Client: The target is a CBS domain-containing protein from a Solirubrobacterales bacterium, possibly one domain of it. The site mixes a strand with an exposed backbone, several histidines, and loops rich in glycine and proline. How does a small protein grip that?

Consultant: The problem is that much of this surface offers backbone rather than side chains. Glycines give a binder little to hold, the backbone groups want hydrogen-bond partners, and the histidines, a tyrosine and a few greasy residues want well-fitted neighbours. A binder has to satisfy the polar groups and still bury enough nonpolar surface.

Client: The starting point is a 94-residue minibinder. Here are both chains, each numbered from its own first residue.

Target sequence: MTSQSPSLSRILVRDCMHHGMLSCGPDDSLRDVAAVMANHRVHAVLISDRPGGRPLGVVNHLDVAAAVARGEAEATARSTSHREPVTVSSDAPLQEAARLMSEHRVSHLLVVEGASGYPAGVLSTLDVARAYARR

Starting binder sequence: SLYDDLLEYLGQRGVFYVEIGDSVLFILPKRKGDKIVFEIEDIKTGIKYTAILDKNDNVKVSKELRKAFKKEEIEKVFEKVLKGLRTHVEEIKQ

The predicted pose of the binder on its target:
């Protein structure tokens, strides 16, 4: 809070985020999750028990890379989703989202909307960079 | 059109959670042959609804959904869903 760009503080997460997510089940293989990422050009996938179920976590491309580095042939969405998803409100200033990304060293935030806490979409460091470049 | 793009690019894994009134709708777009169908569930009540995207990119919602929520609330829900779908398709096509 000691230094902020006025234009970044007026930009909201909902203005830059991707609405909706692709999802996989917790017992899906990491190979299948990675294929979803590759085929749909997304870097994060929601993990949930069932369509409309409670979000269990997010797997991102760094999680895939980490599993590959550890040689985990039997990795699943559940076993690679070891991090609690970092969340941000869709109504939050983009600058708050960027701070959370930097502070938690994550490339993606799960965006939640309203008081419900359900996932509205995803915000990436690329989304932040695009907004910064357009200001 | 978004309809045409979704017939080509829509997978079965896209999901949306969107607030409506004091509830949340879970919305799953699916391609069924030459139809784009939205399978919908009110998460708080468990009640299920449907909608379709027609060839002109207009959303036609079920009678049950129109009875459950205000027209303008439903329109805002699908504004978000269609925006998200357009963005996803644009990313795939690049």
């Amino acid at each position: 809070m000691t230094s902020q760009s006025p234009s970044l503080s007026r930009i909201l997460v909902r203005d830059c985020m991707h609405h909706g997510m692709l999802s996989c089940g917790p017992d899906d293989s990491l190979r299948d999750v990675a294929a979803v990422m590759a085929n749909h050009r997304v870097h994060a996938v929601l993990i949930s028990d069932r369509p409309g179920g409670r979000p269990l976590g997010v797997v991102n491309h760094l999680d895939v890379a980490a599993a590959v580095a550890r040689g985990e042939a039997e990795a699943t969405a559940r076993s690679t989703s070891h991090r609690e998803p970092v969340t941000v409100s869709s109504d939050a200033p983009l600058q708050e989202a960027a701070r959370l990304m930097s502070e938690h060293r994550v490339s993606h935030l799960l965006v939640v909307e309203g008081a419900s806490g359900y996932p509205a979409g995803v915000l990436s460091t690329l989304d932040v960079a695009r907004a910064y470049a357009r200001r | 059109s978004l309809y045409d793009d979704l017939l080509e690019y829509l997978g079965q894994r896209g999901v949306f959670y969107v607030e409506i009134g004091d509830s949340v709708l879970f919305i799953l777009p699916k391609r069924k042959g030459d139809k784009i169908v939205f399978e919908i569930e009110d998460i708080k009540t468990g009640i299920k609804y449907t909608a379709i995207l027609d060839k002109n990119d207009n959303v036609k919602v079920s009678k049950e959904l129109r009875k459950a929520f205000k027209k303008e609330e439903i329109e805002k829900v699908f504004e978000k869903v269609l925006k998200g779908l357009r963005t996803h398709v644009e990313e795939i096509k690049q």

Consultant: Every structure and every verdict on binding here is computed, resting on how a structure prediction model rates the interface; nothing is measured. The starting binder is the first parent sequence, and a variant replaces it only when it is predicted to bind better.

Client: Is binding impaired by V15L together with F16H?

Consultant: Yes, badly impaired, by prediction. In the parent sequence, both residues sit on the binder's first strand. V15 pairs backbone to backbone with the target's M21 and rests against M21 and S23, while F16 covers the target's H19 and G20. The model finds no dependable placement for the variant, so there are no new contacts to compare. One likely factor is that histidine is smaller than phenylalanine and covers less, but the two changes can't be separated.

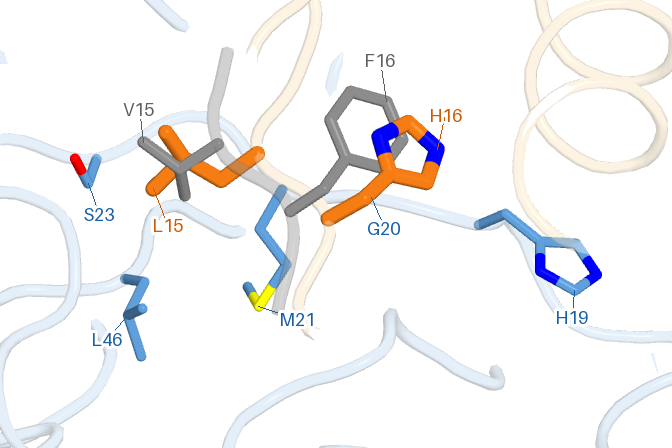
V15L and F16H near the target's H19, G20, M21, S23 and L46, with the old side chains in gray, the new ones in orange and the target's residues in blue. The close-ups each come from a single predicted structure, whose polar contacts are dashed; the text follows the consensus of the predictions, so the two can differ.

Client: Should Y17Q with Q94Y go into the affinity-maturation round?

Consultant: No; the pair is predicted to undermine binding severely. Y17, on the first strand, lies against the target's G52, Y118 and P119, and its side chain hydrogen-bonds to the backbone of G53. Q94, at the binder's tail end, reaches the target's R41 through its own backbone. The variant has no reliable modelled pose. Glutamine lacks tyrosine's aromatic ring, which probably hurts beside Y118 and P119, though Q94Y may contribute.

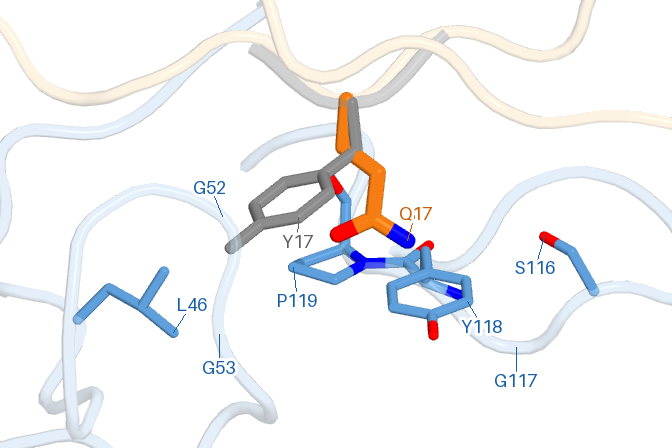
Y17Q, with the variant laid onto the parent's pose, near the target's L46, G52, G53, S116, G117, Y118 and P119.

Client: Is R13V with Q94E expected to increase the affinity of the binder for the target?

Consultant: No; a decrease is expected, plain but smaller than the two before. R13 sits in the loop leading into the first strand. It touches the target's L22, C24 and V36, bonds with S23 through both backbone and side chain, and forms a salt bridge with D28. V13 keeps only a marginal touch on L22. Valine's side chain can't hydrogen-bond, which probably matters here. E94 keeps the backbone bond to R41. Elsewhere, the binder's Q12 gains contact with the target's H40, while V15 loses S23 and I92 loses H40.

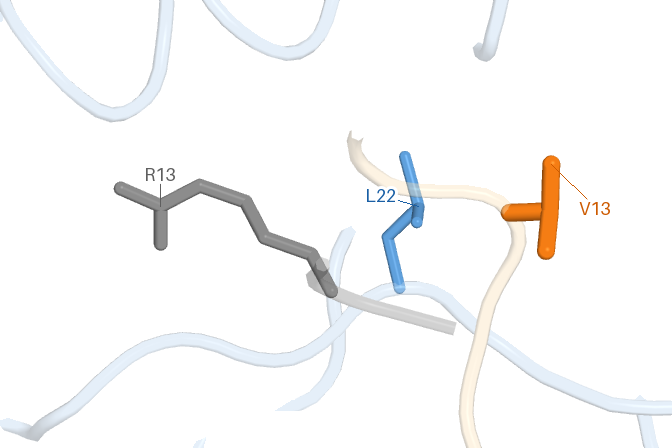
R13V, with the old binder laid onto the new pose, near the target's L22.

Client: I43F and G84Y: keep or toss, binding-wise?

Consultant: Toss; binding is predicted to worsen greatly. I43, in a loop, rests against the target's Y118. G84, on the third helix, only grazes H19. The model can't place this variant with any certainty, so the contacts don't explain the drop. Both changes add bulk, most of all at the glycine, and a clash is a reasonable suspicion, no more.

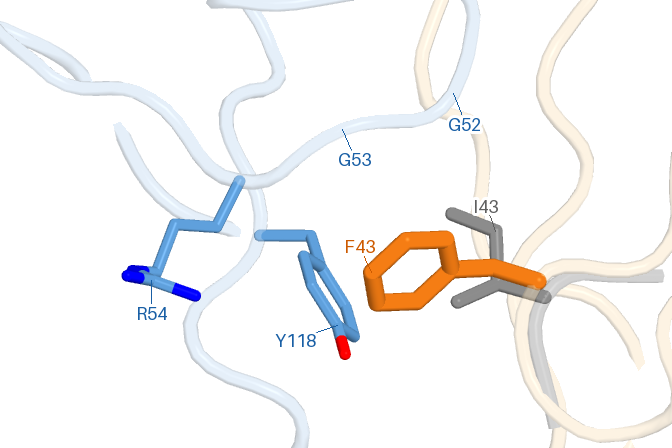
I43F near the target's G52, G53, R54 and Y118.

Client: Is binding impaired by Y9L with V24A?

Consultant: Yes, heavily, according to the model. Y9, on the first helix, has only a glancing contact with the target's H40. V24, on the second strand, sits against Y118. Again no trustworthy pose emerges. Alanine is smaller than valine and offers Y118 less nonpolar surface, which may be part of the loss; the share owed to Y9L is unknown.

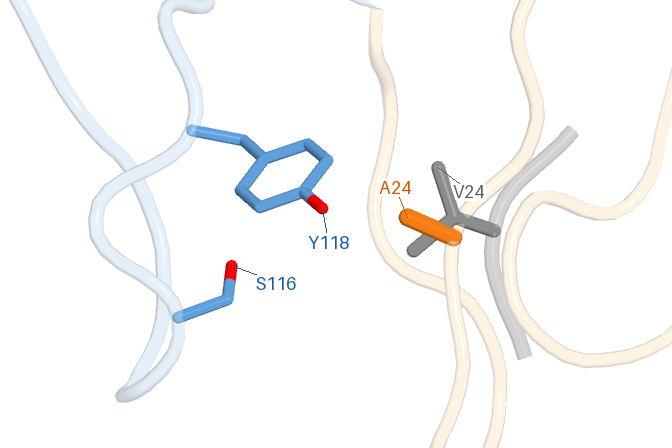
V24A near the target's S116 and Y118.

Client: Should F16L with E19L go into the affinity-maturation round?

Consultant: No; it is predicted to undermine binding badly. F16 covers the target's H19 and G20, as before. E19, further along the same strand, lies against G114 and S116, and its side chain hydrogen-bonds to S116 and to the backbone of A115 and S116. The variant's pose is unresolved. Leucine's side chain can't form hydrogen bonds, so E19L probably leaves those polar groups unsatisfied, but F16L changes at the same time.

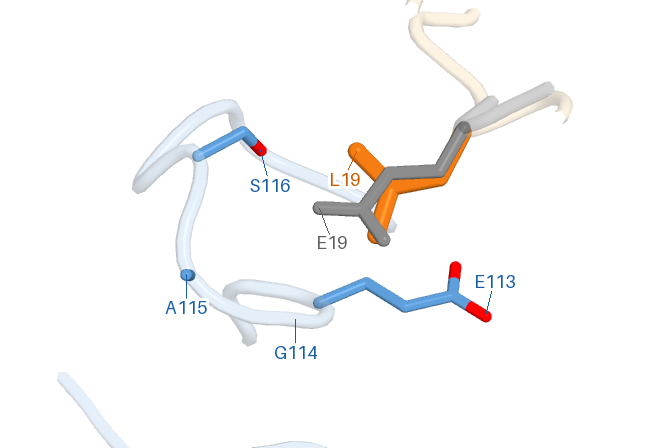
E19L, with the variant laid onto the parent's pose, near the target's E113, G114, A115 and S116.

Client: Is R13I with V15R expected to increase the affinity of the binder for the target?

Consultant: No; a large decrease is expected. The parent sequence has R13 bonding to the target's S23 and D28, and V15 pairing with M21 and resting against S23. With both changed, the model gives no settled pose. Isoleucine, like valine, has no polar group to replace those of arginine, which is a plausible cause. The effect of V15R can't be told apart from it.

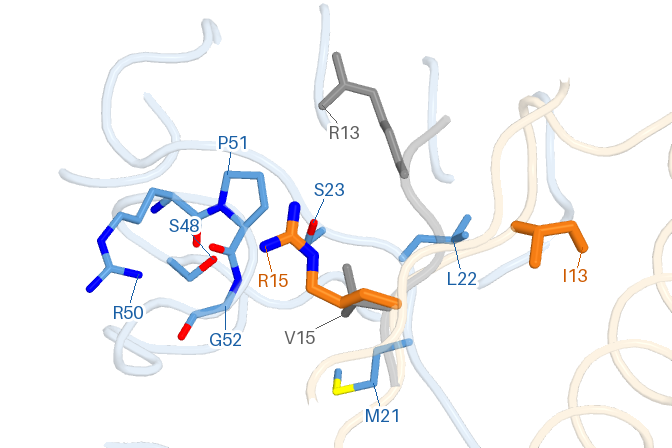
R13I and V15R, with the variant laid onto the parent's pose, near the target's M21, L22, S23, S48, R50, P51 and G52.

Client: E19N and I92V: keep or toss, binding-wise?

Consultant: Either; binding is predicted to be about the same, so the parent sequence stays. N19 drops the bonds to the backbone of the target's A115 and S116, but keeps one to the S116 side chain and gains one to the backbone of E113, which it also touches. On the third helix, V92 still rests against H40, though it loses I92's backbone bond to R41. Asparagine is still polar, which probably helps it stand in for glutamate.

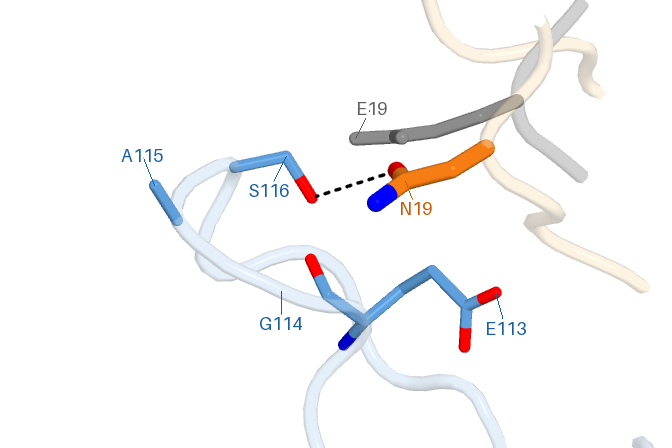
E19N near the target's E113, G114, A115 and S116.

Client: Is binding impaired by R13H with K83R?

Consultant: No, it's preserved in the prediction, and the parent sequence is unchanged. H13 gives up the salt bridge with the target's D28 and the contact with C24. It keeps L22 and V36, the backbone pairing with S23, and a side-chain bond to the backbone of S23. On the third helix, R83 stays against H19, as K83 does, and adds a hydrogen bond to it. Histidine can still hydrogen-bond, which may be why it is tolerated at 13.

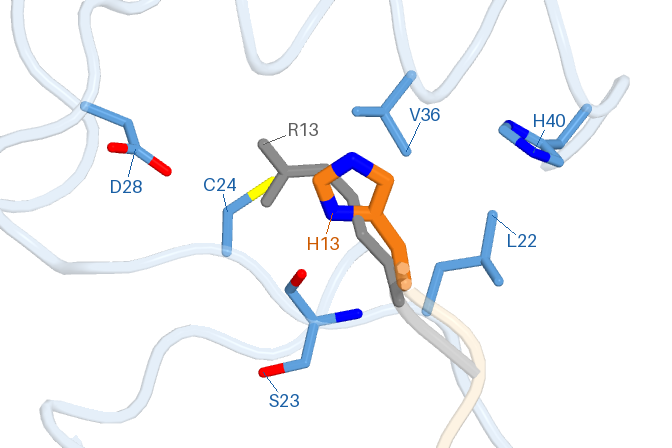
R13H near the target's L22, S23, C24, D28, V36 and H40.

Client: Should G14Y with E91Q go into the affinity-maturation round?

Consultant: Yes; it is predicted to boost binding strongly, and this variant becomes the parent sequence. G14, at the start of the first strand, barely meets the target's M21 and L22. Y14 lies across H19, G20, M21 and L22, and its side chain hydrogen-bonds to the backbone of H19 and G20. On the third helix, Q91 trades E91's salt bridge with R130 for a backbone bond to R41. The neighbours shift too: the binder's Q12 now touches L22, V36 and H40, while R13 gives up L22, D28 and its side-chain bond to S23. Tyrosine brings both a large ring and a hydroxyl where glycine has no side chain, a likely source of the gain, though E91Q isn't tested apart.

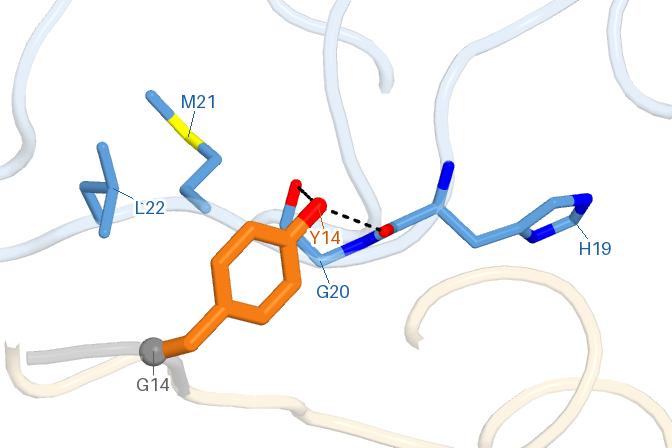
G14Y near the target's H19, G20, M21 and L22.

Client: Is F16L with K83F expected to increase the affinity of the binder for the new parent sequence's target site?

Consultant: No; a large decrease is expected. L16 still touches the target's G20 but loses H19, whereas F83 keeps K83's contact with H19. Q12 lets go of L22, V36 and H40, and R13 returns to S23 and D28. Leucine is smaller than phenylalanine and has no ring, so it probably covers this patch less well. K83F could also play a part.

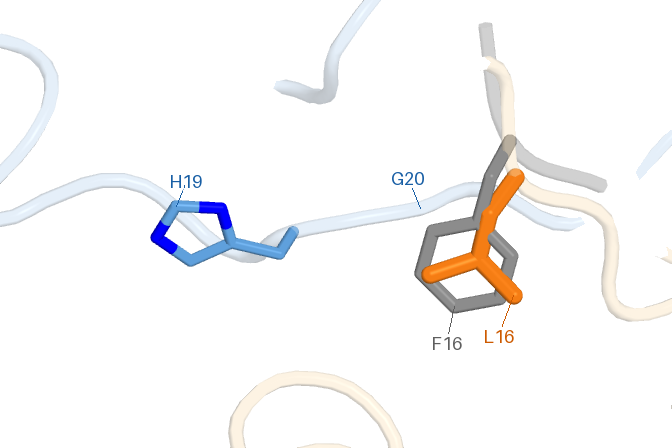
F16L near the target's H19 and G20.

Client: D4L and V18T: keep or toss, binding-wise?

Consultant: Keep; binding is predicted to improve plainly, and this variant is the new parent sequence. V18, on the first strand, just brushes the target's E113, while T18 hydrogen-bonds to it. E19 adds a backbone bond to E113, and K80, on the third helix, now rests against H19. Residue 4, on the first helix, has no lasting contact with the target before or after. Threonine's hydroxyl offers the acid a polar partner that valine lacks, which may explain some of the gain; D4L can't be ruled out as a contributor.

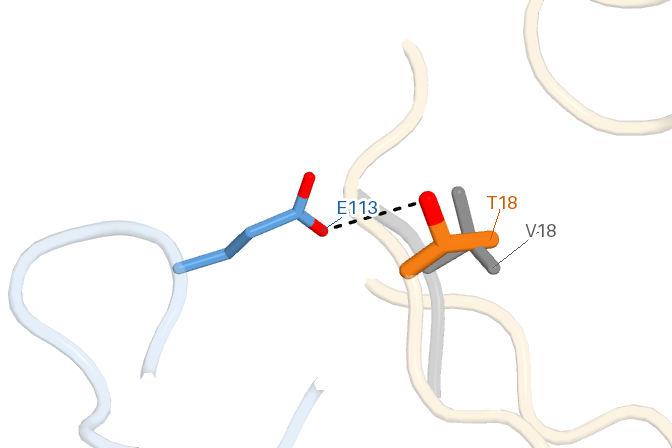
V18T near the target's E113.

Client: Is binding impaired by Y14R with I92L?

Consultant: Yes, clearly impaired, by prediction. R14 keeps only the target's L22, losing H19, G20 and M21 along with both hydrogen bonds to backbone. L92 still rests against H40, as I92 does, and E19 picks up a side-chain bond to the backbone of A115. Arginine is polar but has no aromatic ring, so it seems a poor substitute for tyrosine here.

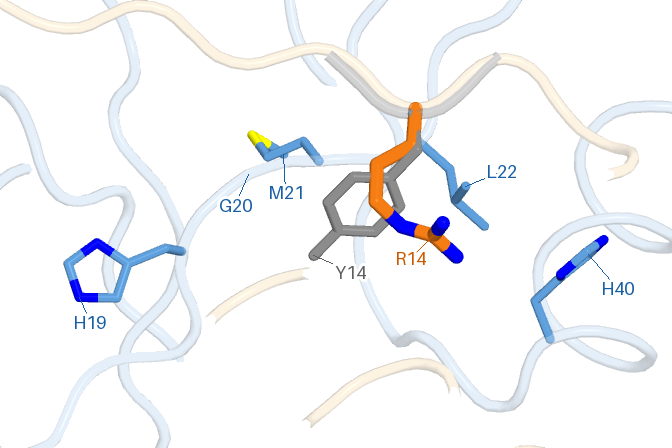
Y14R near the target's H19, G20, M21, L22 and H40.

Client: Should R13Y with Q91L go into the affinity-maturation round?

Consultant: Optional; binding is predicted to be about the same, and the parent sequence stands. Y13 keeps the backbone pairing with the target's S23 and adds contact with P51. L91 loses Q91's backbone bond to R41 and only skims H18, H40 and R41. E19 swaps its backbone bond to E113 for side-chain bonds to the backbone of A115 and S116. In this parent, R13 holds the target through its backbone alone, which may be why its side chain can change.

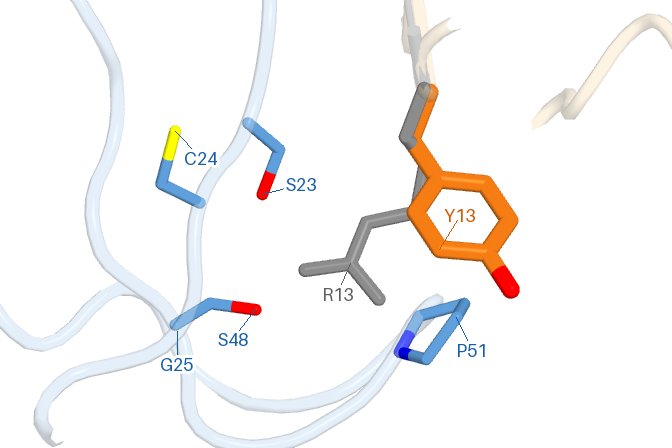
R13Y near the target's S23, C24, G25, S48 and P51.

Client: Is Q12S with Y17I expected to increase the affinity of the binder for the target?

Consultant: No; a clear decrease is expected. Q12, in the loop before the first strand, touches the target's L22, V36 and H40, and its side chain bonds to the backbone of S23. S12 has no stable contact at all. I17 still rests against Y118 and P119 but loses P55 and the bond to the backbone of G53. R13 gains a backbone bond to S23. Serine is shorter than glutamine, and isoleucine has no hydroxyl, so either change could be costly.

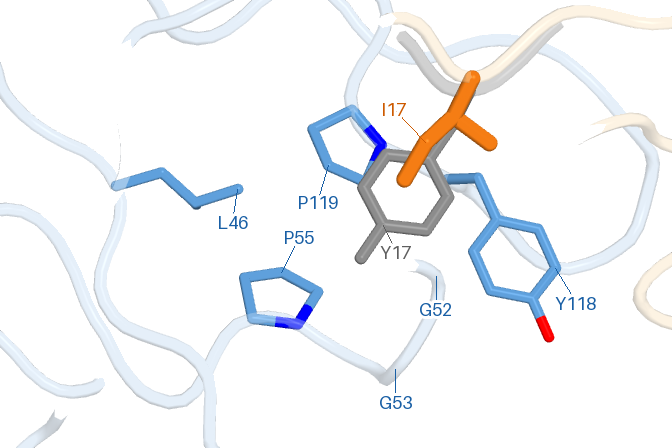
Y17I near the target's L46, G52, G53, P55, Y118 and P119.

Client: T18F and H88K: keep or toss, binding-wise?

Consultant: Toss; binding is predicted to worsen greatly. F18 turns to the target's H19 and loses T18's hydrogen bond to E113. On the third helix, H88 sits against L22 and H40, but K88 merely grazes V42. E19 gains contacts with S116, while Q12 loses L22, V36 and its bond to S23. Phenylalanine's side chain can't hydrogen-bond to E113, which probably counts against it, but H88K may matter as much.

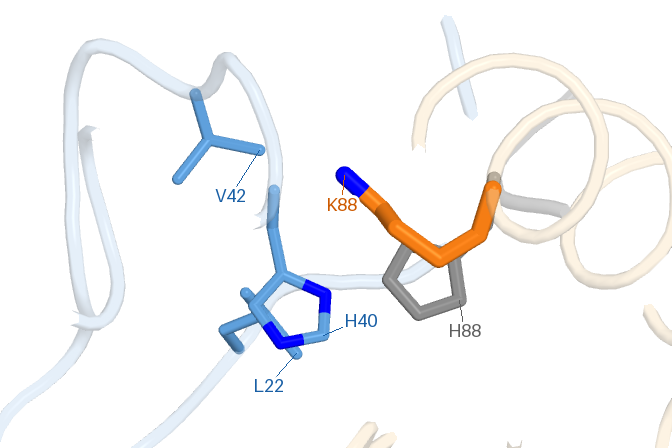
H88K near the target's L22, H40 and V42.

Client: Is binding impaired by V15L with Q94D?

Consultant: Yes, the model expects a plain loss. Yet L15 keeps both the backbone pairing with the target's M21 and the contact with S23, and D94 keeps the backbone bond to R41. The contacts at the changed positions therefore don't explain the result. Nearby, Q12 loses L22, V36 and its bond to S23, while R13 gains a backbone bond to S23. Leucine's extra bulk may disturb that neighbourhood, but this is tentative.

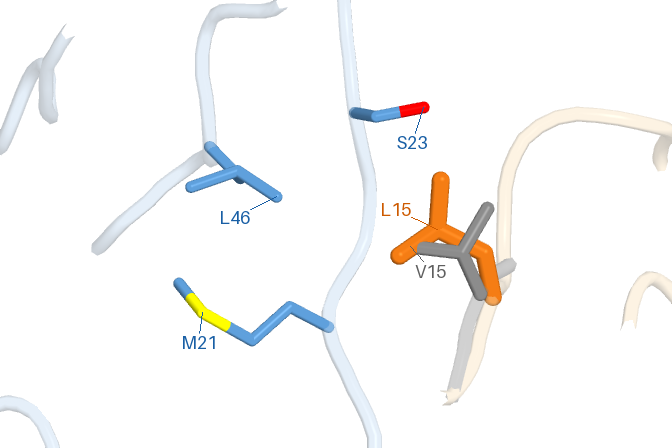
V15L near the target's M21, S23 and L46.

Client: Which sequence is best overall?

Consultant: The parent sequence that carries G14Y, E91Q, D4L and V18T. It is predicted to bind far better than the starting binder, with a confidently modelled interface.

Final binder sequence: SLYLDLLEYLGQRYVFYTEIGDSVLFILPKRKGDKIVFEIEDIKTGIKYTAILDKNDNVKVSKELRKAFKKEEIEKVFEKVLKGLRTHVEQIKQ

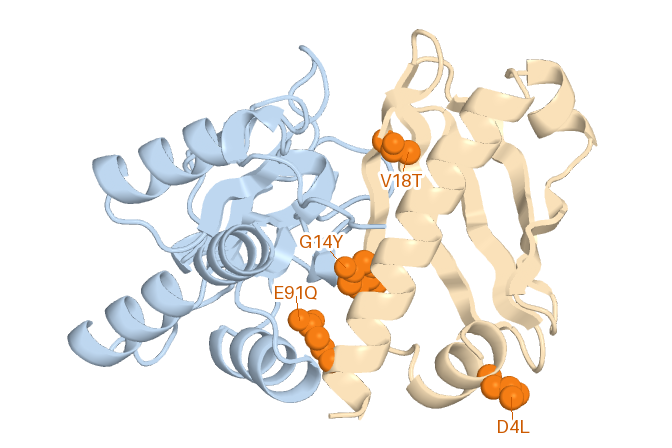
The whole final complex, with the target in pale blue, the binder in pale orange, and the changed side chains D4L, G14Y, V18T and E91Q as orange spheres.

Client: So what does this target want from a binder?

Consultant: Most of all, the predictions favor a well-fitted first strand and the loop before it. Position 14 favors tyrosine, which covers the target's H19 to L22 and bonds to backbone; glycine and arginine both fare worse. Position 16 favors phenylalanine over H19 and G20, since every variant with histidine or leucine there drops sharply. Position 17 favors tyrosine, whose ring faces Y118 and P119 and whose side chain bonds to G53.

Polar side chains suit the stretch around E113 to S116. Threonine at 18 looks better than valine or phenylalanine, and at 19 glutamate or asparagine looks better than leucine. Glutamine at 12 reaches both greasy and polar groups, and serine seems too short. Position 13 is more forgiving: histidine and tyrosine hold level, each in a different parent, while valine and isoleucine go with losses in the original one.

Client: And what should a designer avoid?

Consultant: Swapping valine at 15 looks risky, as leucine and arginine both accompany losses. Trimming V24 or enlarging I43, the two nonpolar neighbours of Y118, also looks unwise, as does lysine in place of H88. Position 92 seems to need only a nonpolar side chain against H40, and position 94 holds R41 through its backbone, so its side chain offers little obvious gain. Because every variant pairs two changes, these are leanings rather than proofs, and whether any of these binders truly binds is still unknown.